The target was a GlcG-related protein from Pseudomonadota, annotated under adenosylcobalamin biosynthesis.

Target sequence: MKLPATLAATALTLGLVAAPLQADEAPVTMNIKVMTLDTASRLAWATLEACREAGVNVAVTVVDRGGNTQVVLRDTLAVDLTLEISRQKAYTAMSFNGPLSEMEDRFTKPFQVGKVDGVVFSAGGLPIHAAGRIIGGIGVSGAPSGETDEMCARKGLDEIRMDLEMVQP

Starting nanobody binder, numbered sequentially along its chain: QVQLQESGGGLVQAGGSLRLSCAASGYISDFNLVGWYRQAPGKEREFVAAILINGNLLYADSVKGRFTISRDNAKNTVYLQMNSLKPEDTAVYYCAAALKRGGEWYDYWGQGTQVTVSS

This is the structural model for those sequences.
């Protein structure tokens, strides 16, 4: 038994563009953006130089999205404890996606995570974003106040701000 | 308003296992932290495990190697697999989340689910 082909063909030949309904499955892989070492180094140096201008010796650590260290700078007179603290500040700011100065009281009580090794909620850490996504973190330790540490990081980020803003989605 | 609802608590023998679930009404991938806290009678609430917004997992030392936190984004659910349970794991377990939105921080807590580990 044949259907009249002429009725069906006429509807299909009028150039109707129907967007296909796509049933997407979850992708197996994804692309992520990673800051180059050259850019991370410019950030770290600009940060350290901002602290030198403020008269303080610091350590600066830049981490990627996975929390892996990309750059470490320790100014000559910064004490050894600043290395680990700057790394922990960078990790914490990246992992919680926020400036540490905004989190000093939040994650000690009632959301106490301060007993977990590797996190620090003292000012001096900032997340790094490009194309609306977090790509890393920066941490600074060694100034008399965490406010000064964080100011240095913010000035360092300002040095690369235009480059970060030009990153395509 | 984000709402969190725990399930899966109960009574279990020492050495046993339980899996807790936390169903969220918001997208769990947007939370800066989502995870589990517990409170035993007469003690302060303590951190157990969390998933951070970058995907990193955190565990309290007392549960490392025994508990596993995971999530299913499609079901908007966070899980806590608790193995090798001990009587000292007895507590009310709370699902909790922290979210930064519009420059402000918001905290969300579930109602809690009782876990009791008997000898």
């Amino acid at each position: 038994m044949k259907l009249p082909a002429t009725l069906a063909a006429t509807a299909l030949t009028l150039g109707l563009v129907a967007a296909p309904l796509q049933a997407d499955e979850a992708p197996v892989t994804m692309n992520i953006k990673v800051m180059t070492l050259d850019t991370a180094s410019r950030l770290a140096w600009a940060t350290l130089e901002a602290c030198r201008e403020a008269g303080v010796n610091v350590a600066v650590t830049v981490v990627d999205r996975g929390g892996n260290t990309q750059v470490v700078l320790r100014d000559t007179l910064a004490v050894d404890l600043t290395l680990e603290i700057s790394r922990q500040k960078a990790y914490t700011a990246m992992s919680f996606n926020g400036p540490l100065s905004e989190m000093e009281d939040r994650f000690t009580k009632p959301f106490q995570v301060g007993k977990v090794d590797g996190v620090v909620f003292s000012a001096g850490g900032l997340p790094i974003h490009a194309a609306g996504r977090i790509i890393g973190g920066i941490g600074v330790s060694g100034a008399p106040s965490g406010e000064t540490d964080e100011m240095c990081a913010r000035k360092g980020l300002d040095e690369i701000r235009m480059d970060l803003e030009m990153v395509q989605p | 308003q984000v709402q969190l609802q725990e399930s899966g608590g109960g009574l279990v023998q020492a050495g046993g296992s339980l899996r807790l679930s936390c169903a969220a009404s918001g997208y769990i991938s947007d939370f800066n932290l989502v995870g589990w806290y517990r409170q035993a009678p007469g003690k302060e609430r303590e951190f157990v495990a969390a998933i951070l917004i970058n995907g990193n997992l955190l565990y309290a030392d007392s549960v490392k190697g025994r508990f596993t936190i995971s999530r299913d984004n499609a079901k908007n659910t966070v899980y806590l697999q608790m193995n090798s349970l001990k009587p000292e794991d007895t507590a009310v377990y709370y699902c909790a989340a922290a979210l930064k939105r519009g420059g402000e921080w918001y905290d969300y807590w579930g109602q809690g689910t009782q876990v009791t580990v008997s000898s």

All structures and binding effects described here were predicted by computation, and none was measured in an experiment.

## Step 1: Y59N

The binder's Tyr59, in CDR2, only grazed the target's Val116. The predicted effect of Y59N on binding was neutral, so the starting design remained the parent sequence, the best so far and the basis for the next mutation. Asn59 made the same marginal contact, suggesting that the aromatic ring had contributed little.

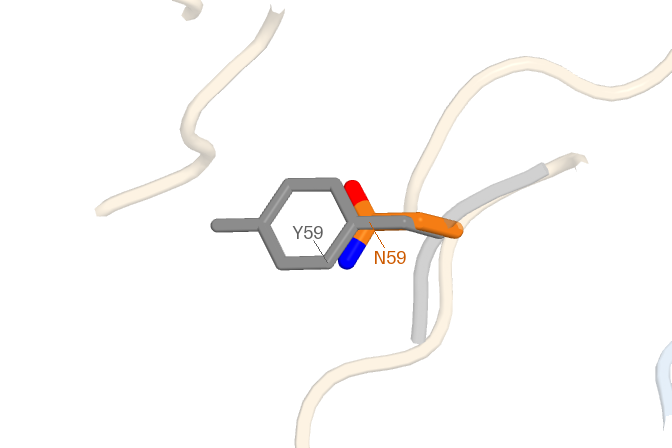
Y59N, with no target residue near enough to draw; close-ups show the old side chain in gray, the new one in orange and any target residues in blue. Here and below, any dashes link polar atoms that lie close in one sampled model; some don't hold up in repeat predictions, and the text doesn't count them.

## Step 2: A97Y

Ala97, in the binder's CDR3, lay just within reach of the target's Phe111. A97Y came out as a downgrade to predicted binding and was dropped. The variant could not be placed reliably on the target, perhaps because a tyrosine ring needed more room than a methyl group had occupied.

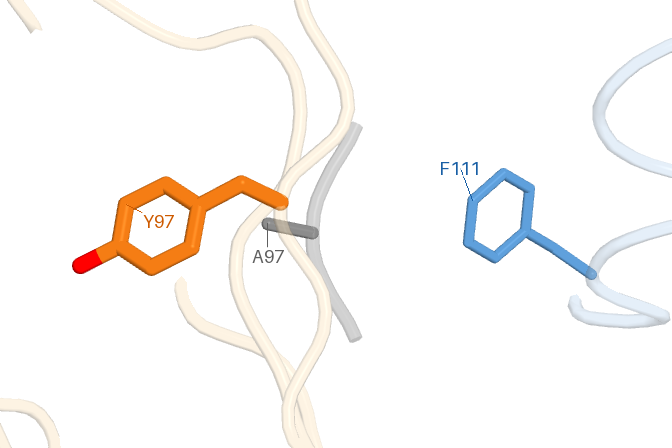
A97Y beside the target's Phe111.

## Step 3: D107Q

The binder's Asp107, also in CDR3, formed a salt bridge with target Arg106 and rested against Phe111. The computed effect of D107Q on binding was negative, and aspartate stayed. No dependable complex emerged. Glutamine can form hydrogen bonds but carries no charge, so the loss of the ion pair was a likely cause.

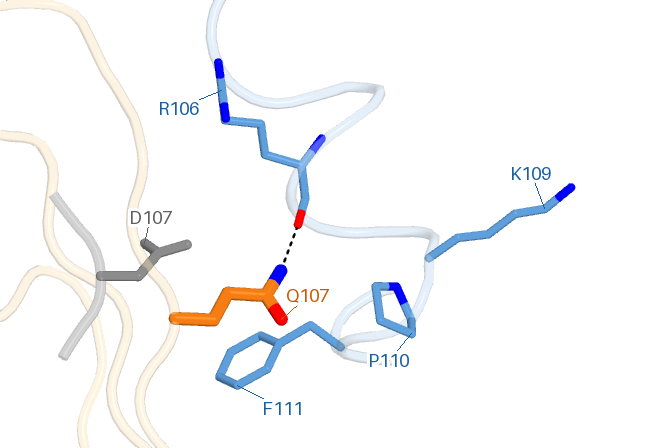
D107Q with the target's Arg106, Lys109, Pro110 and Phe111.

## Step 4: K100R

Lys100 of CDR3 made a salt bridge to the target's Glu102. The predicted effect of K100R on binding was favorable, and this variant became the parent sequence.

Arg100 kept the bridge and added packing against target Pro99, while the binder's Asn32 gained a hydrogen bond to the backbone of target Asn97. Arginine's broad, flat guanidinium group probably offered more contact surface while preserving the positive charge.

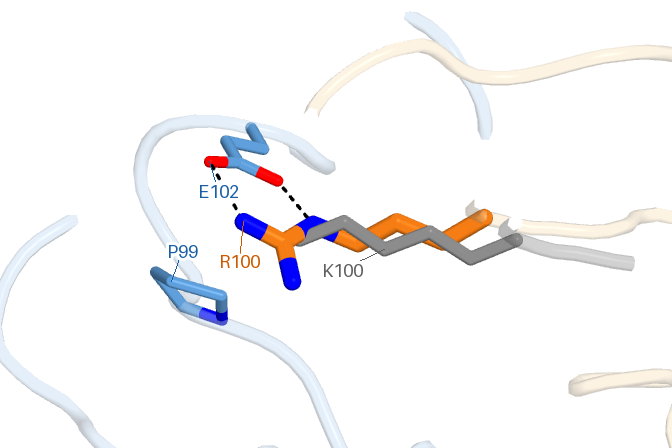
K100R with the target's Pro99 and Glu102.

## Step 5: N32D

Asn32, in CDR1, now hydrogen-bonded to the target backbone at both Phe96 and Asn97. N32D amounted to a downgrade in modelled binding and was not kept. Its bound arrangement was uncertain. Aspartate has nearly the shape of asparagine but lacks the amide hydrogen-bond donor, which would matter if its partners were backbone carbonyls.

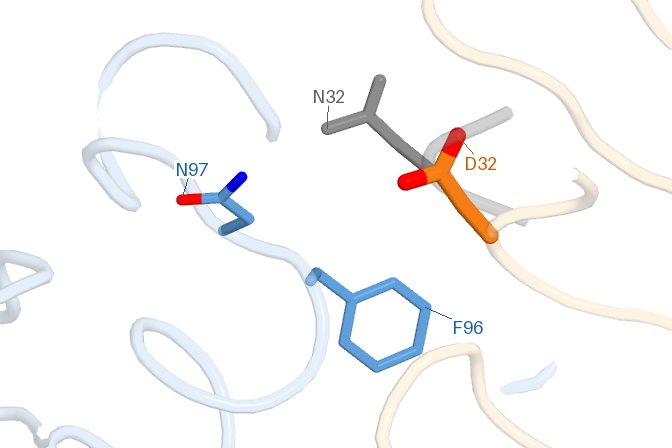
N32D beside the target's Phe96 and Asn97.

## Step 6: N32L/N56Y/R100K

In the parent sequence, Asn32 held the target backbone at Phe96 and Asn97, Asn56 of CDR2 hydrogen-bonded to target Tyr91 and Ser95, and Arg100 met target Pro99 and Glu102. The expected effect of N32L/N56Y/R100K on binding was strongly negative, and the set was discarded.

No new contacts could be assigned with confidence. Removing two hydrogen-bonding amides and reverting to lysine could each have cost something, but this step could not separate them.

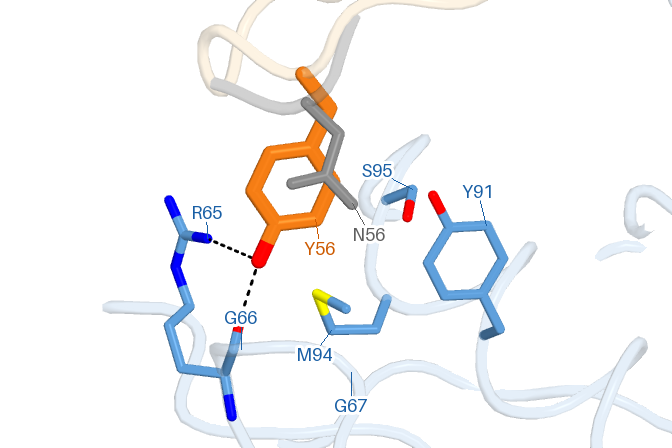
N56Y among the target's Arg65, Tyr91, Met94 and Ser95.

## Step 7: Y59G

The binder's Tyr59 still only brushed target Val116, and Y59G removed its side chain altogether. The predicted effect on binding was neutral, leaving the parent sequence unchanged.

Gly59 stayed at the fringe of Val116, although two packing contacts disappeared elsewhere: binder Leu33 with target Phe96, and binder Ile53 with target Asn97. Together with Y59N, this suggested that the side chain at position 59 mattered little.

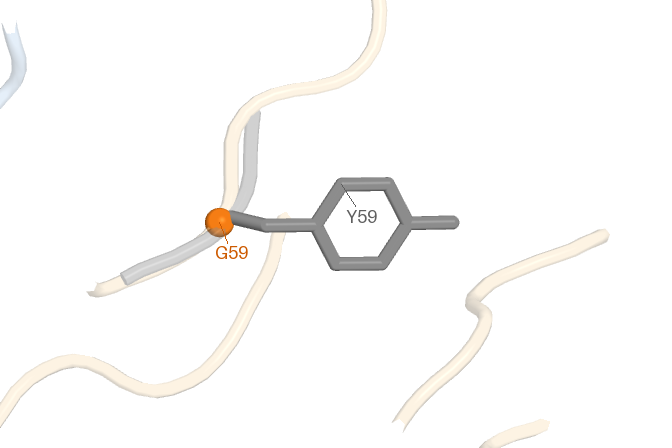
Y59G, with no target residue close enough to appear.

## Step 8: L33G

Leu33 of CDR1 lay against the target's Phe96 and Phe107. L33G was a major downgrade to predicted binding, so leucine was retained. The modelling did not settle on a complex. Glycine presumably left a gap where a hydrophobic side chain had covered the aromatic rings, and it may also have loosened the backbone.

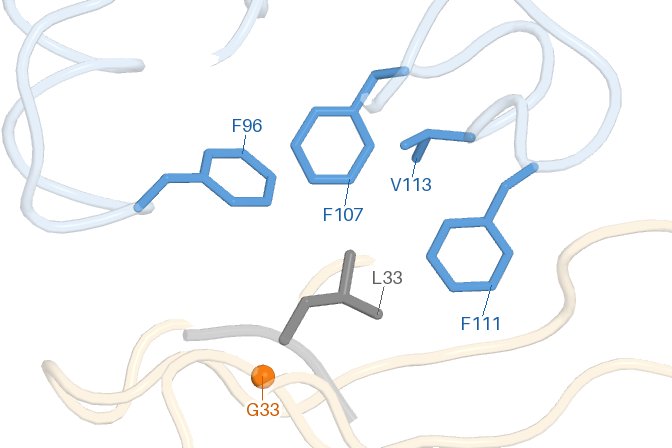
L33G with the target's Phe96, Phe107, Phe111 and Val113.

## Step 9: D107V

This mutation put valine in place of the binder's Asp107, the partner of target Arg106 and Phe111. The computed effect of D107V on binding was strongly negative, and it was rejected. No trustworthy structure resulted. Neither polar glutamine nor nonpolar valine had substituted for aspartate, which pointed to the negative charge as the useful feature.

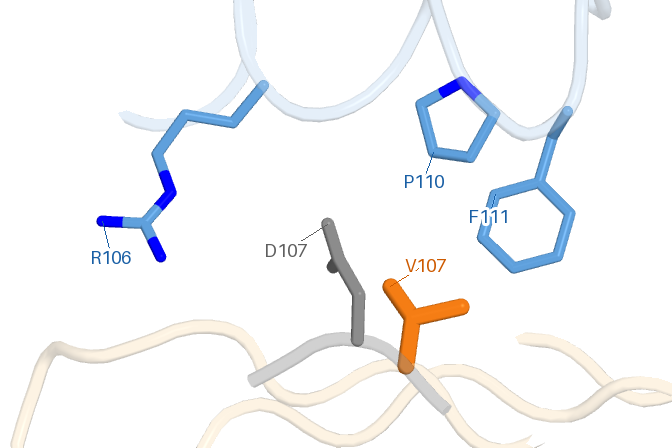
D107V with the target's Arg106, Pro110 and Phe111.

## Step 10: L52R/N54L/W105T

In CDR2, Leu52 contacted target Ser95 and Phe96, while Asn54 touched target Met94 and Ser95 and hydrogen-bonded to the latter. Trp105 of CDR3 hydrogen-bonded to target Glu102 and lay across Met103, Arg106 and Phe107. The predicted effect of L52R/N54L/W105T on binding was severely detrimental, and none of the three was carried forward.

The variant had no well-defined position on the target. Losing the large indole ring or bringing a charge next to Phe96 were plausible causes, but no single mutation could be blamed.

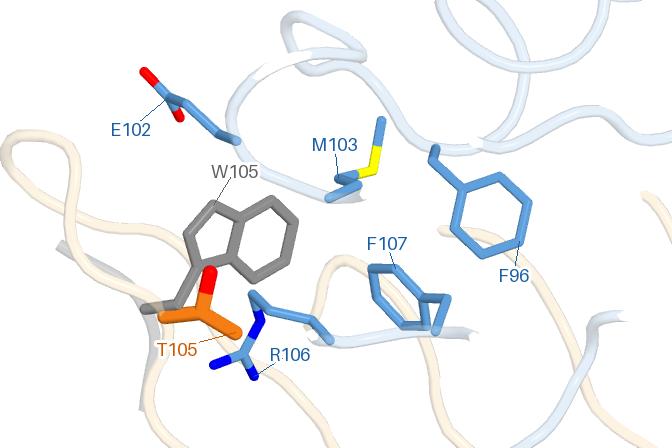
W105T, with the variant laid onto the earlier design's pose, near the target's Phe96, Glu102, Met103, Arg106 and Phe107.

## Step 11: N32L

Here leucine replaced the binder's Asn32, bonded to the target backbone at Phe96 and Asn97, with no accompanying mutation. N32L proved a large downgrade to modelled binding and was set aside.

The complex was again unresolved. This mutation alone was enough for a large loss like that of step 6, though that did not clear N56Y. Since both aspartate and leucine fared worse, the amide's hydrogen bonding was probably what counted.

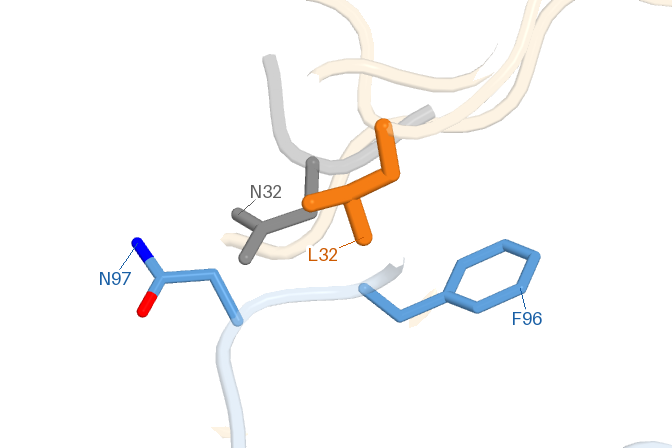
N32L beside the target's Phe96 and Asn97.

## Step 12: L58I/R100S/D107L

The binder's Leu58, in CDR2, sat against target Phe96 and Val116. Its Arg100 and Asp107 formed salt bridges to target Glu102 and Arg106 and touched Pro99 and Phe111, respectively. The expected effect of L58I/R100S/D107L on binding was sharply negative, so the parent sequence stood.

No reliable contacts could be read. Losing both salt bridges was a likely explanation, consistent with the earlier mutations of Asp107, while the contribution of L58I remained unknown.

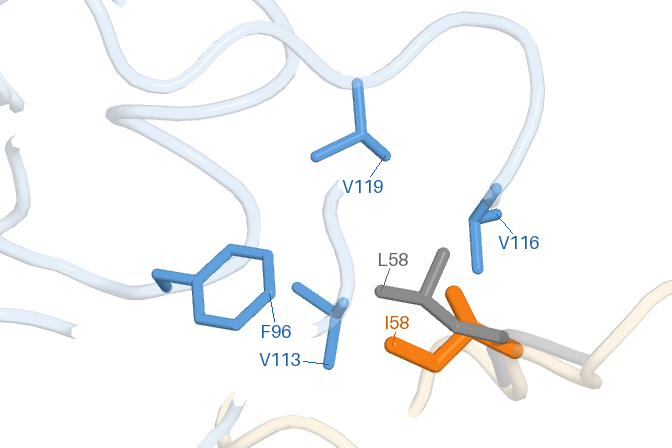
L58I with the target's Phe96, Val113, Val116 and Val119.

## Step 13: D30S/L33F/G102E

The binder's Asp30 in CDR1 and Gly102 in CDR3 had no persistent contact with the target, whereas its Leu33 met target Phe96 and Phe107. The predicted effect of D30S/L33F/G102E on binding was favorable, and all three mutations entered the parent sequence.

Phe33 reached target Phe96, Phe107, Phe111 and Val113, while the binder's new Ser30 and Glu102 still made no lasting contact. A larger ring filling out this hydrophobic cluster was an attractive explanation, but L33F was not tested alone, and the other two could have acted through charge or loop shape.

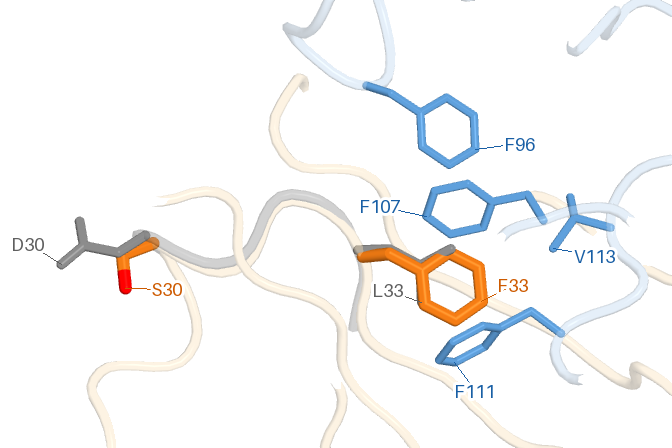
L33F and D30S, shown with the target's Phe96, Phe107, Phe111 and Val113.

## Step 14: L52S

The binder's Leu52 nestled against Ser95 and Phe96 on a target helix. L52S was a steep downgrade to computed binding, and leucine stayed. No convincing bound structure was found. Small, polar serine probably could not cover Phe96 as leucine had, a reading also compatible with the loss in the set containing L52R.

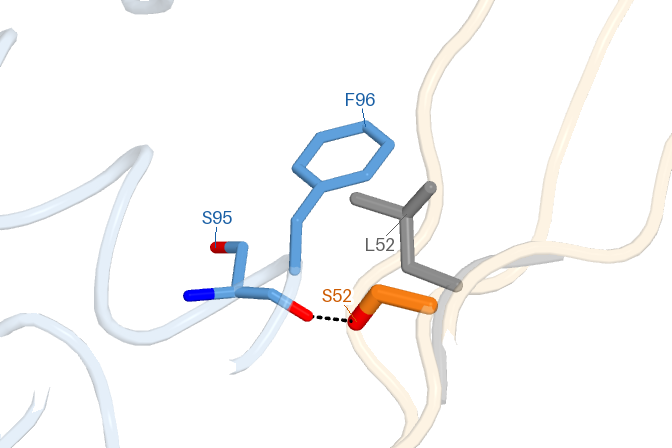
L52S beside the target's Ser95 and Phe96.

## Step 15: N54A

Asn54 of the binder pressed against target Met94 and Ser95, with a hydrogen bond to Ser95. The predicted effect of N54A on binding was positive, making this variant the parent sequence.

Ala54 kept both packing contacts, and its backbone hydrogen-bonded to target Arg65 and to the backbone of Ser95. The smaller side chain may have let CDR2 settle where its main chain could supply the polar contacts.

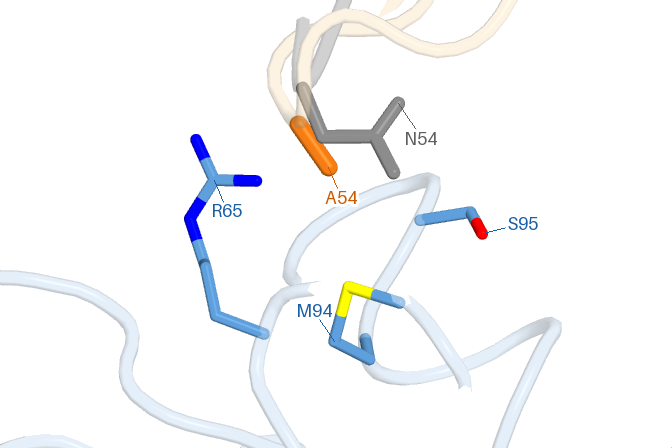
N54A with the target's Arg65, Met94 and Ser95.

## Step 16: I53L

Ile53 of CDR2 leaned on the target's Phe96 and Asn97. I53L turned out to be a large downgrade to predicted binding and was not adopted.

Leu53 still touched Asn97 and made a backbone-to-backbone hydrogen bond with target Ser95, but it no longer contacted Phe96. Moving the side-chain branch may have spoiled the fit there, although the contacts did not fully explain so large a loss.

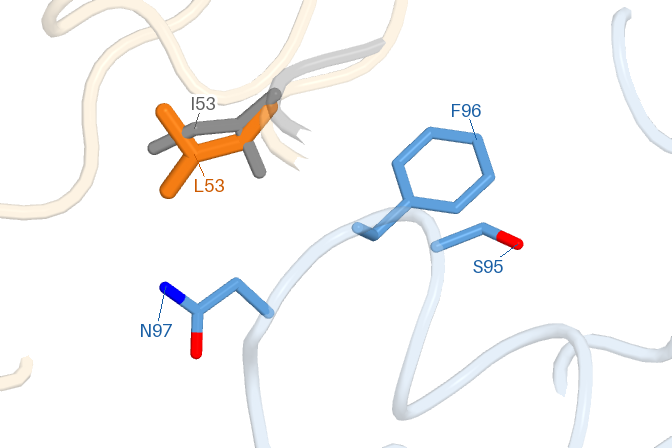
I53L with the target's Ser95, Phe96 and Asn97.

## The design and its interface

The best design came from step 15 and carried D30S/L33F/N54A/K100R/G102E. Its predicted binding was far better than that of the starting design, and its interface was modelled with confidence.

Final sequence: QVQLQESGGGLVQAGGSLRLSCAASGYISSFNFVGWYRQAPGKEREFVAAILIAGNLLYADSVKGRFTISRDNAKNTVYLQMNSLKPEDTAVYYCAAALRREGEWYDYWGQGTQVTVSS

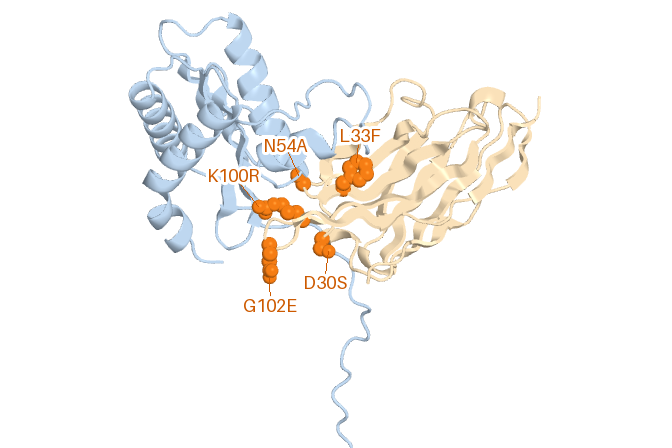
The whole final complex, with the target in pale blue, the binder in pale orange and the side chains that differ from the start as orange spheres.

The predictions favored a binder that covered the target's phenylalanines with well-fitted hydrophobic side chains: Leu52 and Ile53 on Phe96, and Phe33 and Trp105 on Phe107. The framework residues Tyr37, Phe47 and Trp109, never mutated, extended this cover over target Phe111, Val113 and Val116.

Around that patch, they favored complementary charges, with binder Arg100 facing target Glu102 and binder Asp107 facing target Arg106. They also preferred an amide at binder position 32 for the target backbone and a small alanine at 54. The binder's Asn56 supplied hydrogen bonds to target Tyr91 and Ser95 but was never changed alone, and position 59 tolerated both replacements tried.

By these predictions, the binder changes to avoid were removing the charge at 107, replacing the amide at 32, shrinking 33 or 52, putting a bulky ring at 97, and even exchanging isoleucine for leucine at 53.